# Side-chain replacements in a nanobody against a bacterial Bro-N domain-containing protein

Target, a bacterial Bro-N domain-containing protein: MSSDTKISIRFFDDREVRAVWDEKNAKWWFSALDIVAVLRDQSDYTKNRNYWKYLKAKFKKETNQVVSGTTQLKLMAADGKKYKSDMLDCEGVIALGKEFPSKKANRFIEWFTYSPESIDGKK

Starting nanobody (VHH): QVQLVESGGGSVQAGGSLRLSCAASGSTSSILLMAWFRQAPGKGREGVAVIADGTAYADAVKGRFTISQDNAKNTLYLQMNSLKPEDTAMYYCAAAVVDRYRDSPFSPERYDYWGQGTQVTVSS

Backbone model:
């Protein structure tokens, strides 16, 4: 793993979605907390973290595909230290989005599926 | 250590356009996120537009303002069209080199480096 894994940031509406490029597997990994924040339309970090913990437990009980699409990557935080962050691949993001019955979640999944900006971050 | 210098401000009548520039120097490869903020007299700084590998805008400027960067990410731009008197403010360029993911990209607390500002005045 590169010691300088760089965070790539794109946006759905006004909410950031952080991603990291996995060179070995040629795929993007997306911050699970960012996806939860978008799907819940919630800006409070602590509320989103607590809700994600709840979802993980629920998904394990249900043997949901979201769990199999998660990994942990170390990301640098504001204090300059690296912390493990749960990451979702594209299939995981879509599976998680389907668990949210809202207009915003549907708009997000459509954007994520069909807009190159969601995956690549650039036009 | 990043230095930011804004330019392109000025006076314009409502409906007009201006293009702001922000020259970045120093350790620019460390920049994760850049933004334009504005501050009207008696108000706090508010985020206007943000750019990383994607872009986002405050509701008040969507469809009128466009944020962009050159390929080397040494110069940040803000194209401001259909300007309104409410857009009158000091405009600031900002850069984040640390991922302060708990703070909104539109919040001043997210950013590590700031320019001196350039004044935009829109007369009716």
């Amino acid at each position: 793993m590169s010691s300088d894994t760089k965070i790539s940031i794109r946006f759905f509406d006004d909410r950031e979605v952080r991603a990291v490029w996995d060179e070995k597997n040629a795929k993007w990994w997306f911050s699970a907390l960012d996806i939860v924040a978008v799907l819940r339309d919630q800006s409070d970090y602590t509320k989103n973290r607590n809700y994600w913990k709840y979802l993980k437990a629920k998904f394990k009980k249900e043997t949901n595909q979201v769990v199999s699409g998660t990994t942990q990557l170390k990301l640098m935080a504001a204090d300059g230290k690296k912390y493990k962050s749960d990451m979702l691949d594209c299939e995981g993001v879509i599976a998680l989005g389907k668990e949210f019955p809202s207009k915003k979640a549907n708009r997000f999944i459509e954007w994520f599926t069909y807009s190159p900006e969601s995956i690549d971050g650039k036009k | 250590q990043v230095q930011l210098v804004e330019s392109g401000g000025g006076s314009v009548q409502a409906g007009g356009s201006l293009r702001l520039s922000c020259a970045a120097s120093g350790s620019t490869s460390s920049i994760l996120l850049m933004a334009w903020f504005r501050q009207a007299p008696g108000k706090g700084r508010e985020g206007v537009a943000v750019i990383a590998d994607g872009t986002a805008y405050a509701d008040a400027v969507k469809g009128r303002f466009t944020i962009s960067q050159d390929n080397a990410k040494n110069t940040l731009y803000l194209q401001m069209n259909s300007l309104k008197p409410e857009d009158t403010a000091m405009y600031y360029c900002a850069a984040a080199v640390v991922d302060r993911y708990r703070d909104s990209p539109f919040s001043p607390e997210r950013y590590d480096y700031w320019g001196q500002g350039t004044q935009v005045t829109v007369s009716s």

Numbering runs sequentially along each chain and follows no antibody scheme. Every structure described here, and every gain or loss, was estimated by computation rather than measured.

The site lay across several target strands and their adjoining loops. The nanobody's CDR2 made backbone hydrogen bonds with target Ile9 and packed against Ile9 and Phe11. CDR3 formed salt bridges with target Glu16 and Arg18, and reached Ile7, the loop residue Ala78 and the helical Tyr45. Each candidate was made from, and compared with, the best design so far, called the incumbent.

## Asp53Asn + Arg110Gln

Asp53 in CDR2 hydrogen-bonded to target Ser8 and, through its backbone, to Ile9 and Lys122. Arg110 in CDR3 formed a salt bridge with target Glu16. The modelled interface deteriorated sharply, and no reliable binding pose emerged. Neutral amides cannot form salt bridges, so losing the Glu16 pairing was one plausible cause.

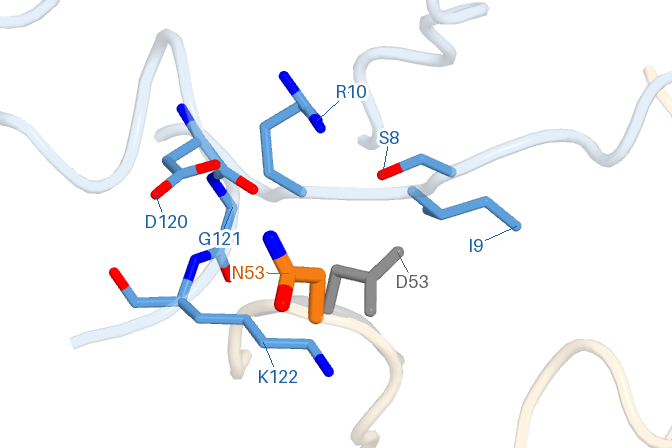
Asp53Asn is overlaid on the incumbent's pose, with the old side chain in gray, the new in orange, and target residues including Ser8, Ile9 and Lys122 in blue. Each close-up shows one of several predicted models, with close polar atoms joined by dashes; a bond that most other predictions lack is treated as absent in the text.

## Ile31Val + Phe106Pro

Ile31 in CDR1 only grazed target Lys6, while Phe106 in CDR3 rested against target Asp14. This candidate was a far poorer predicted binder and could not be placed with confidence. Proline removed an aromatic surface and may have distorted CDR3, although its effect was not isolated.

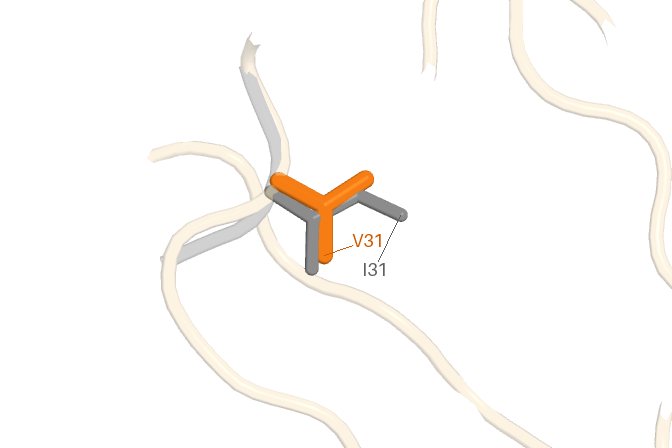
Ile31Val is overlaid on the incumbent's pose, with no target residue near enough to draw.

## Asp53Ser + Phe106Tyr

Binder Asp53 engaged target Ser8, Ile9 and Lys122, and binder Phe106 lay against Asp14. Together the replacements were expected to reduce affinity. Ser53 kept only the backbone bond to Ile9, Tyr106 scarcely reached Asp14, and binder Val98 lost its packing against target Ala78. This thinning of contacts in both loops probably accounted for the decline.

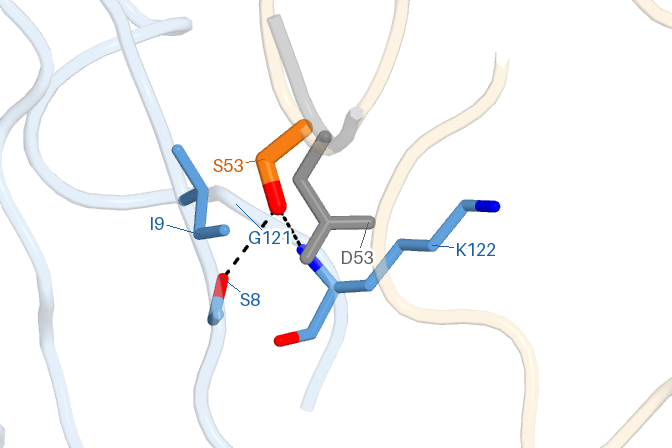
Asp53Ser is shown with target Ser8, Ile9, Gly121 and Lys122.

## Ala52Pro + Val98Glu

Both binder residues made nonpolar contacts, Ala52 in CDR2 with target Ile9 and Val98 in CDR3 with target Ala78. Predicted binding fell steeply, leaving no trustworthy pose. Proline may have bent CDR2 beside its backbone pairing, or glutamate may have been costly to bury against a nonpolar surface.

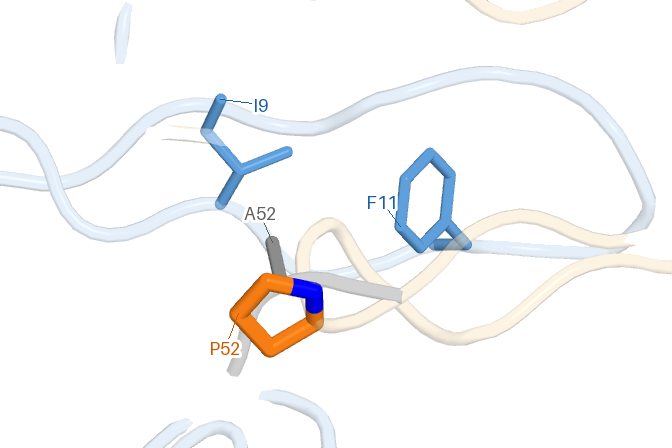
Ala52Pro is superimposed on the incumbent's pose beside target Ile9 and Phe11.

## Val50Tyr + Asp53Tyr

In CDR2, Val50 packed against target Phe11, and Asp53 lay along target Ser8 and Ile9. The two tyrosines were expected to reduce affinity greatly. No dependable complex was obtained, but the large rings could have crowded the loop's approach to the strand.

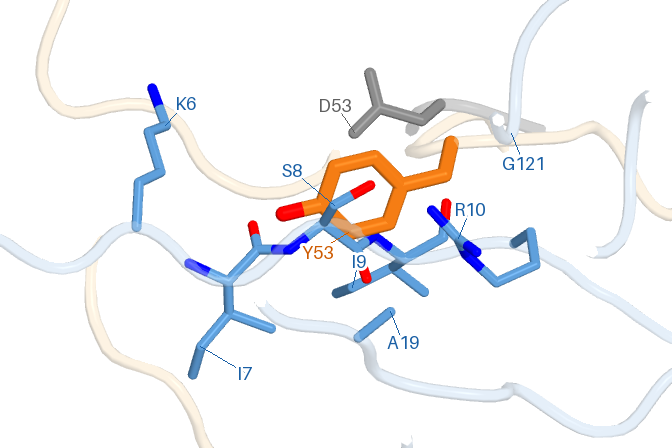
Asp53Tyr is overlaid on the incumbent's pose near target Ile7, Ser8, Ile9 and Arg10.

## Arg102Met + Asp112Arg

In CDR3, Arg102 lay against target Tyr45 and near the like charge of target Arg49, whereas Asp112 had no persistent target contact. The modelled interface improved, and this candidate became the incumbent.

Met102 preserved the Tyr45 packing. Binder Asp53 gained a hydrogen bond to the backbone of target Ile9, Val98 reached target Met76, and the Tyr101 backbone bonded to target Arg18, although Gly54 lost its backbone bond with Ile9. Relief of charge repulsion may have helped in this setting, but Arg112 could equally have acted indirectly on the loop's shape.

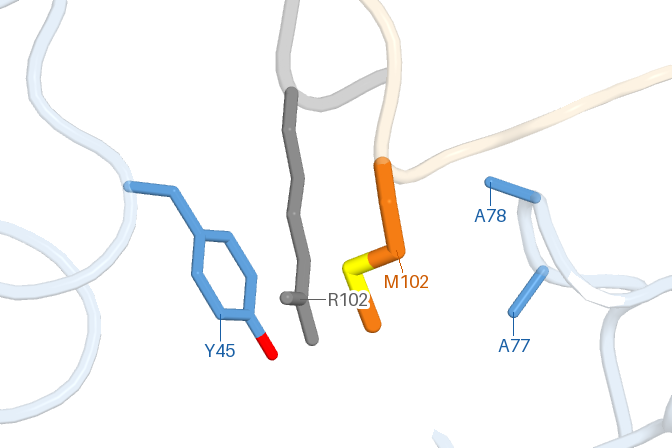
Arg102Met is shown with target Tyr45, Ala77 and Ala78.

## Gly54Pro + Asp99Ser

Gly54 in CDR2 brushed target Ile9, Arg10 and Phe11. Asp99 in CDR3 packed against target Ile7 and formed a salt bridge with Arg18. The result was a much poorer predicted binder whose placement was uncertain. Serine gave up the charge that matched Arg18, and proline cannot adopt many conformations open to glycine. Either change might have been responsible.

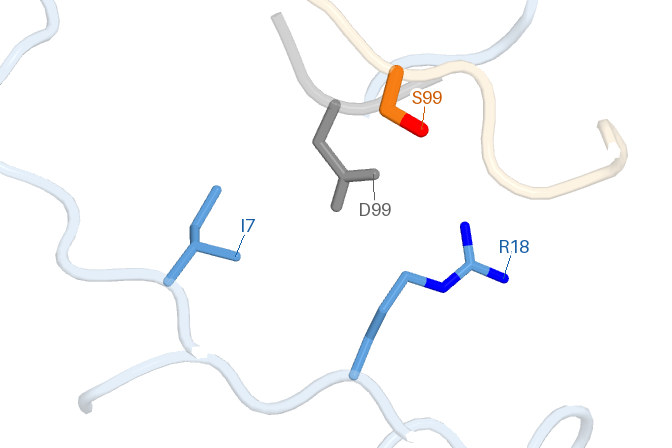
Asp99Ser is laid onto the incumbent's pose beside target Ile7 and Arg18.

## Tyr101Glu + Arg110Leu

Binder Tyr101 packed against target Arg18 and Leu75, with backbone hydrogen bonds to Arg18 and Met76. Binder Arg110 paired with target Glu16, close to the like charge of Arg18. With these CDR3 replacements the modelled interface deteriorated severely, and no pose was convincing. Losing an aromatic ring and a salt bridge presumably outweighed any more favorable electrostatics around Arg18.

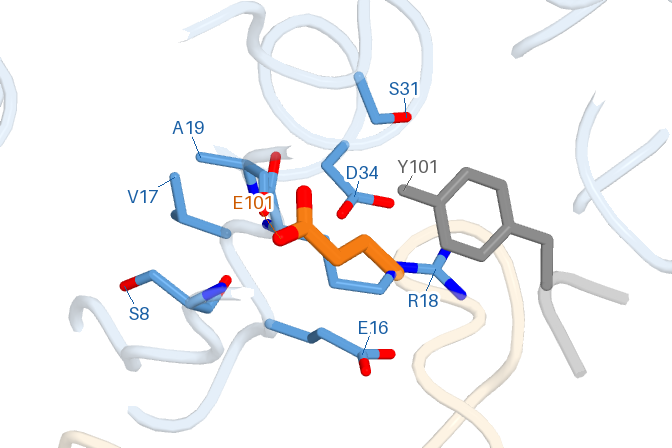
Tyr101Glu is overlaid on the incumbent's pose near target Glu16, Val17, Arg18 and Ala19.

## Val50Ile + Asp53Tyr

Binder Val50 rested on target Phe11, while Asp53 bonded to the backbone of target Ile9 and packed against Arg10. A large loss of affinity was predicted, with no well-defined complex. The milder change at position 50 had not rescued a Tyr53 design, which cast suspicion on the shared tyrosine without clearing isoleucine.

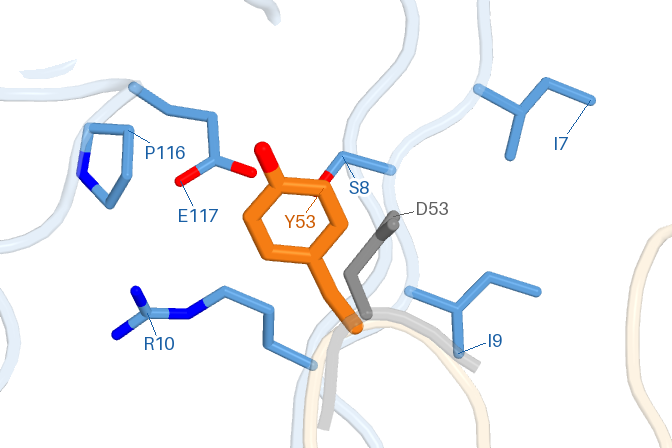
Asp53Tyr is superimposed on the incumbent's pose near target Ser8, Ile9, Arg10 and Glu117.

## Arg100Phe + Met102Arg

In CDR3, Arg100 packed against target Ala78 and hydrogen-bonded to its backbone, and Met102 lay against target Tyr45. The candidate was a better predicted binder and took over as incumbent.

Phe100 settled among target Ile7, Arg18, Ala19 and Leu75, and its backbone paired with that of Met76. The restored Arg102 made a backbone hydrogen bond to target Arg18, as did Asp99, while Tyr101 lost its own. Binder Ala52 added packing against target Phe11, and Val98 against target Ile7.

The likeliest explanation was burial of the phenyl ring among aliphatic groups, including the hydrocarbon stem of Arg18, although the two replacements were not tested separately. Methionine at 102 was evidently dispensable once Phe100 was present.

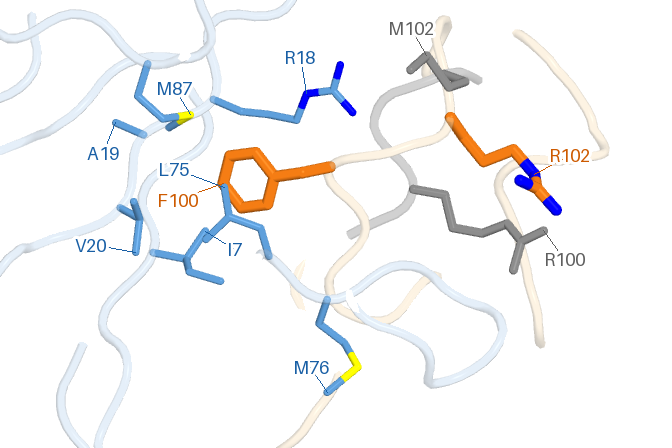
Arg100Phe + Met102Arg is shown with the earlier binder laid onto the new pose, near target Ile7, Arg18, Ala19, Leu75 and Met76.

## Ser30Asp + Asp103Trp

Ser30 in CDR1 made no lasting target contact. Asp103 in CDR3 packed against target Tyr45 and formed a salt bridge with Arg49. The pair was expected to enhance affinity, and both replacements were carried forward.

Asp30 only skimmed target Met1, and Trp103 hardly met target Glu16, so their own contacts did not explain the gain. Elsewhere, binder Phe100 reached target Met87, Arg102 returned to target Tyr45, and a backbone bond to target Arg18 passed from Arg102 to Tyr101. A resettling of CDR3 may have more than repaid the lost salt bridge.

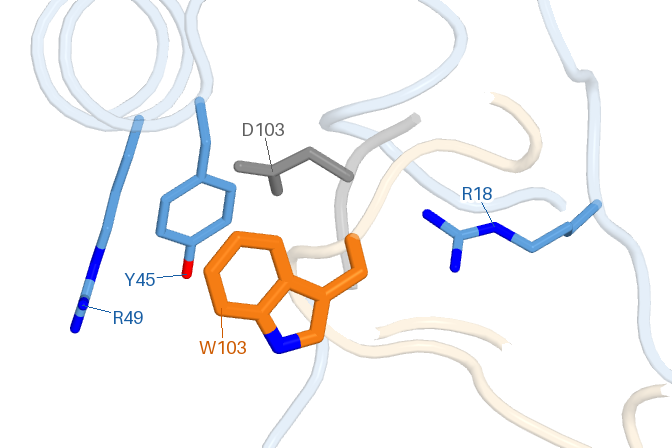
Asp103Trp is shown with target Arg18, Tyr45 and Arg49.

## Gly54Pro + Glu109Ile

Gly54 in CDR2 lightly touched target Ile9 and Phe11, and Glu109 in CDR3 had marginal contact with target Ala78. The modelled interface deteriorated greatly, and the binder found no reliable position. Such faint contacts explained little. Both Pro54 candidates had fared badly, however, suggesting that CDR2 needed glycine's backbone freedom.

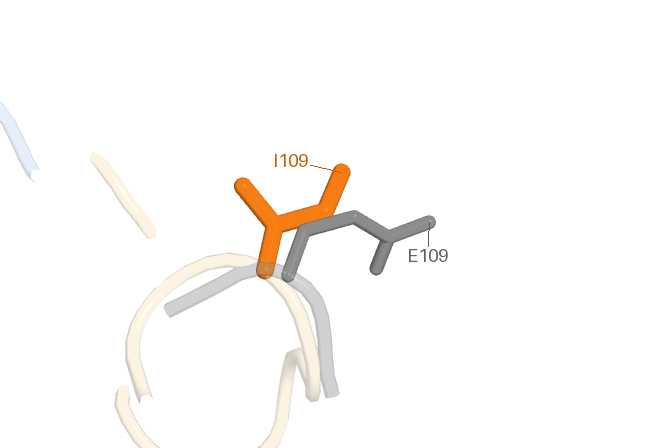
Glu109Ile is overlaid on the incumbent's pose, with no target residue within drawing range.

## Val50Leu + Asp53Leu

Binder Val50 contacted target Phe11, while Asp53 packed against target Ile9 and bonded to its backbone. The leucines gave a far poorer predicted binder with no credible pose. A leucine side chain cannot hydrogen-bond as aspartate does, and extra bulk at position 50 may also have fitted badly.

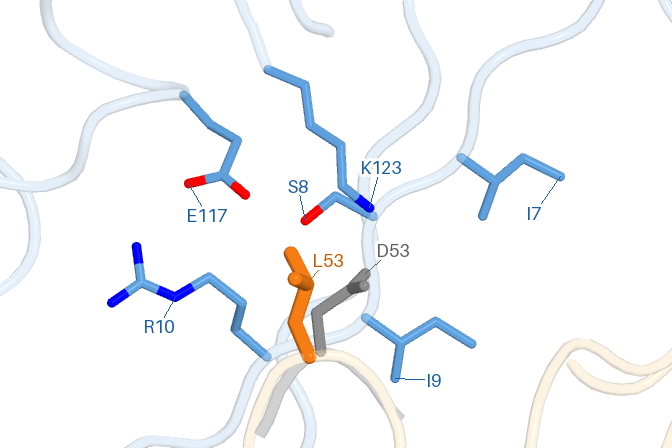
Asp53Leu is laid onto the incumbent's pose near target Ile7, Ser8, Ile9 and Arg10.

## Asp30Phe + Ala56Ile

Binder Asp30 was just within reach of target Met1, and Ala56 in CDR2 sat against target Phe11 and Asp14. Affinity was expected to drop substantially, and the complex could not be modelled with confidence. Isoleucine may have been too large for alanine's space, though a contribution from Phe30 could not be excluded.

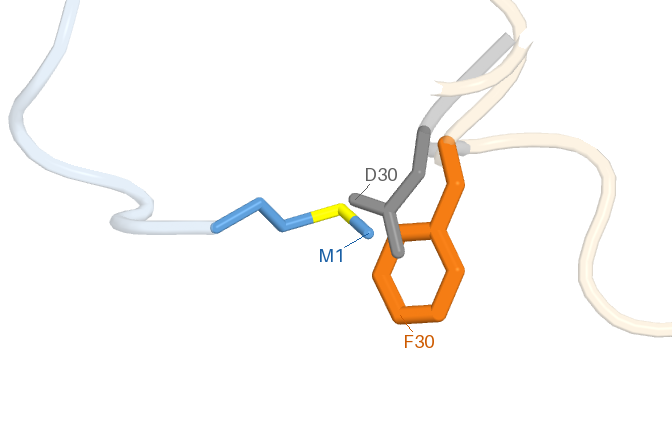
Asp30Phe is superimposed on the incumbent's pose beside target Met1.

## Asp53Thr + Thr55His

In CDR2, Asp53 held target Ile9 through packing and hydrogen bonds, while Thr55 grazed target Phe11 and Asp14. The modelled interface deteriorated markedly.

Thr53 nevertheless kept the Ile9 interactions and added packing against target Arg10. His55 brushed Phe11, and binder Gly54 regained its backbone bond with Ile9. Farther away, binder Asp99 lost its contacts with target Ala77 and Ala78, and binder Asp59 approached the like charge of target Asp14. These distant changes may have outweighed the preserved local fit.

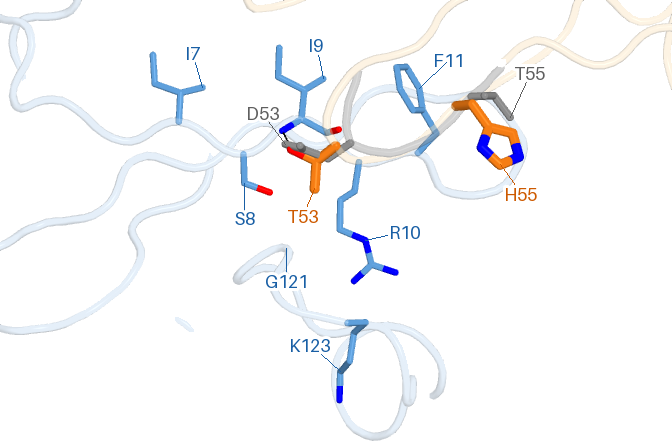
Asp53Thr + Thr55His is shown with target residues including Ser8, Ile9, Arg10 and Phe11.

## The resulting design: Ser30Asp + Arg100Phe + Asp103Trp + Asp112Arg

The best design overall was the incumbent established by Ser30Asp + Asp103Trp. It was a far better predicted binder than the starting nanobody, and its interface was modelled with confidence.

Final sequence: QVQLVESGGGSVQAGGSLRLSCAASGSTSDILLMAWFRQAPGKGREGVAVIADGTAYADAVKGRFTISQDNAKNTLYLQMNSLKPEDTAMYYCAAAVVDFYRWSPFSPERYRYWGQGTQVTVSS

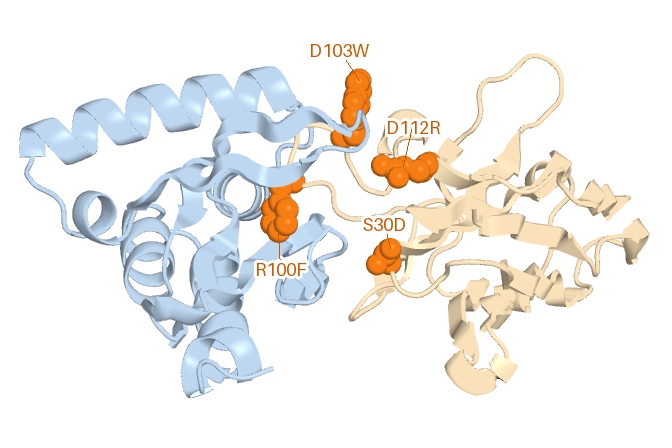
The whole final complex is shown with the target in pale blue, the binder in pale orange and the side chains that differ from the start as orange spheres.

## What the predictions favored

Because replacements always came in pairs, preferences at single positions remained inferences.

In CDR2, the predictions favored compact side chains: Val50, Ala52 and Ala56 around target Phe11, Asp53 hydrogen-bonded to the backbone of target Ile9, and a flexible Gly54. Every candidate that replaced Asp53 fared worse, whether the newcomer was small, polar or bulky.

In CDR3, they favored an aromatic ring at 100, set among target Ile7, Arg18, Ala19, Leu75 and Met87, beside a nonpolar Val98 against target Ile7 and Met76. Binder Asp99 and Tyr101 offered backbone hydrogen bonds to target Arg18, and the tyrosine also packed against Ala77 and Tyr83. A long side chain at 102 suited target Tyr45, and a positive one at 110 matched target Glu16. Binder Asp30, Trp103 and Arg112 accompanied gains but had little or no direct contact.

The changes to avoid were added bulk in CDR2, new prolines at 52, 54 or 106, glutamate at 98 or 101, and removal of the charge at 99 or 110.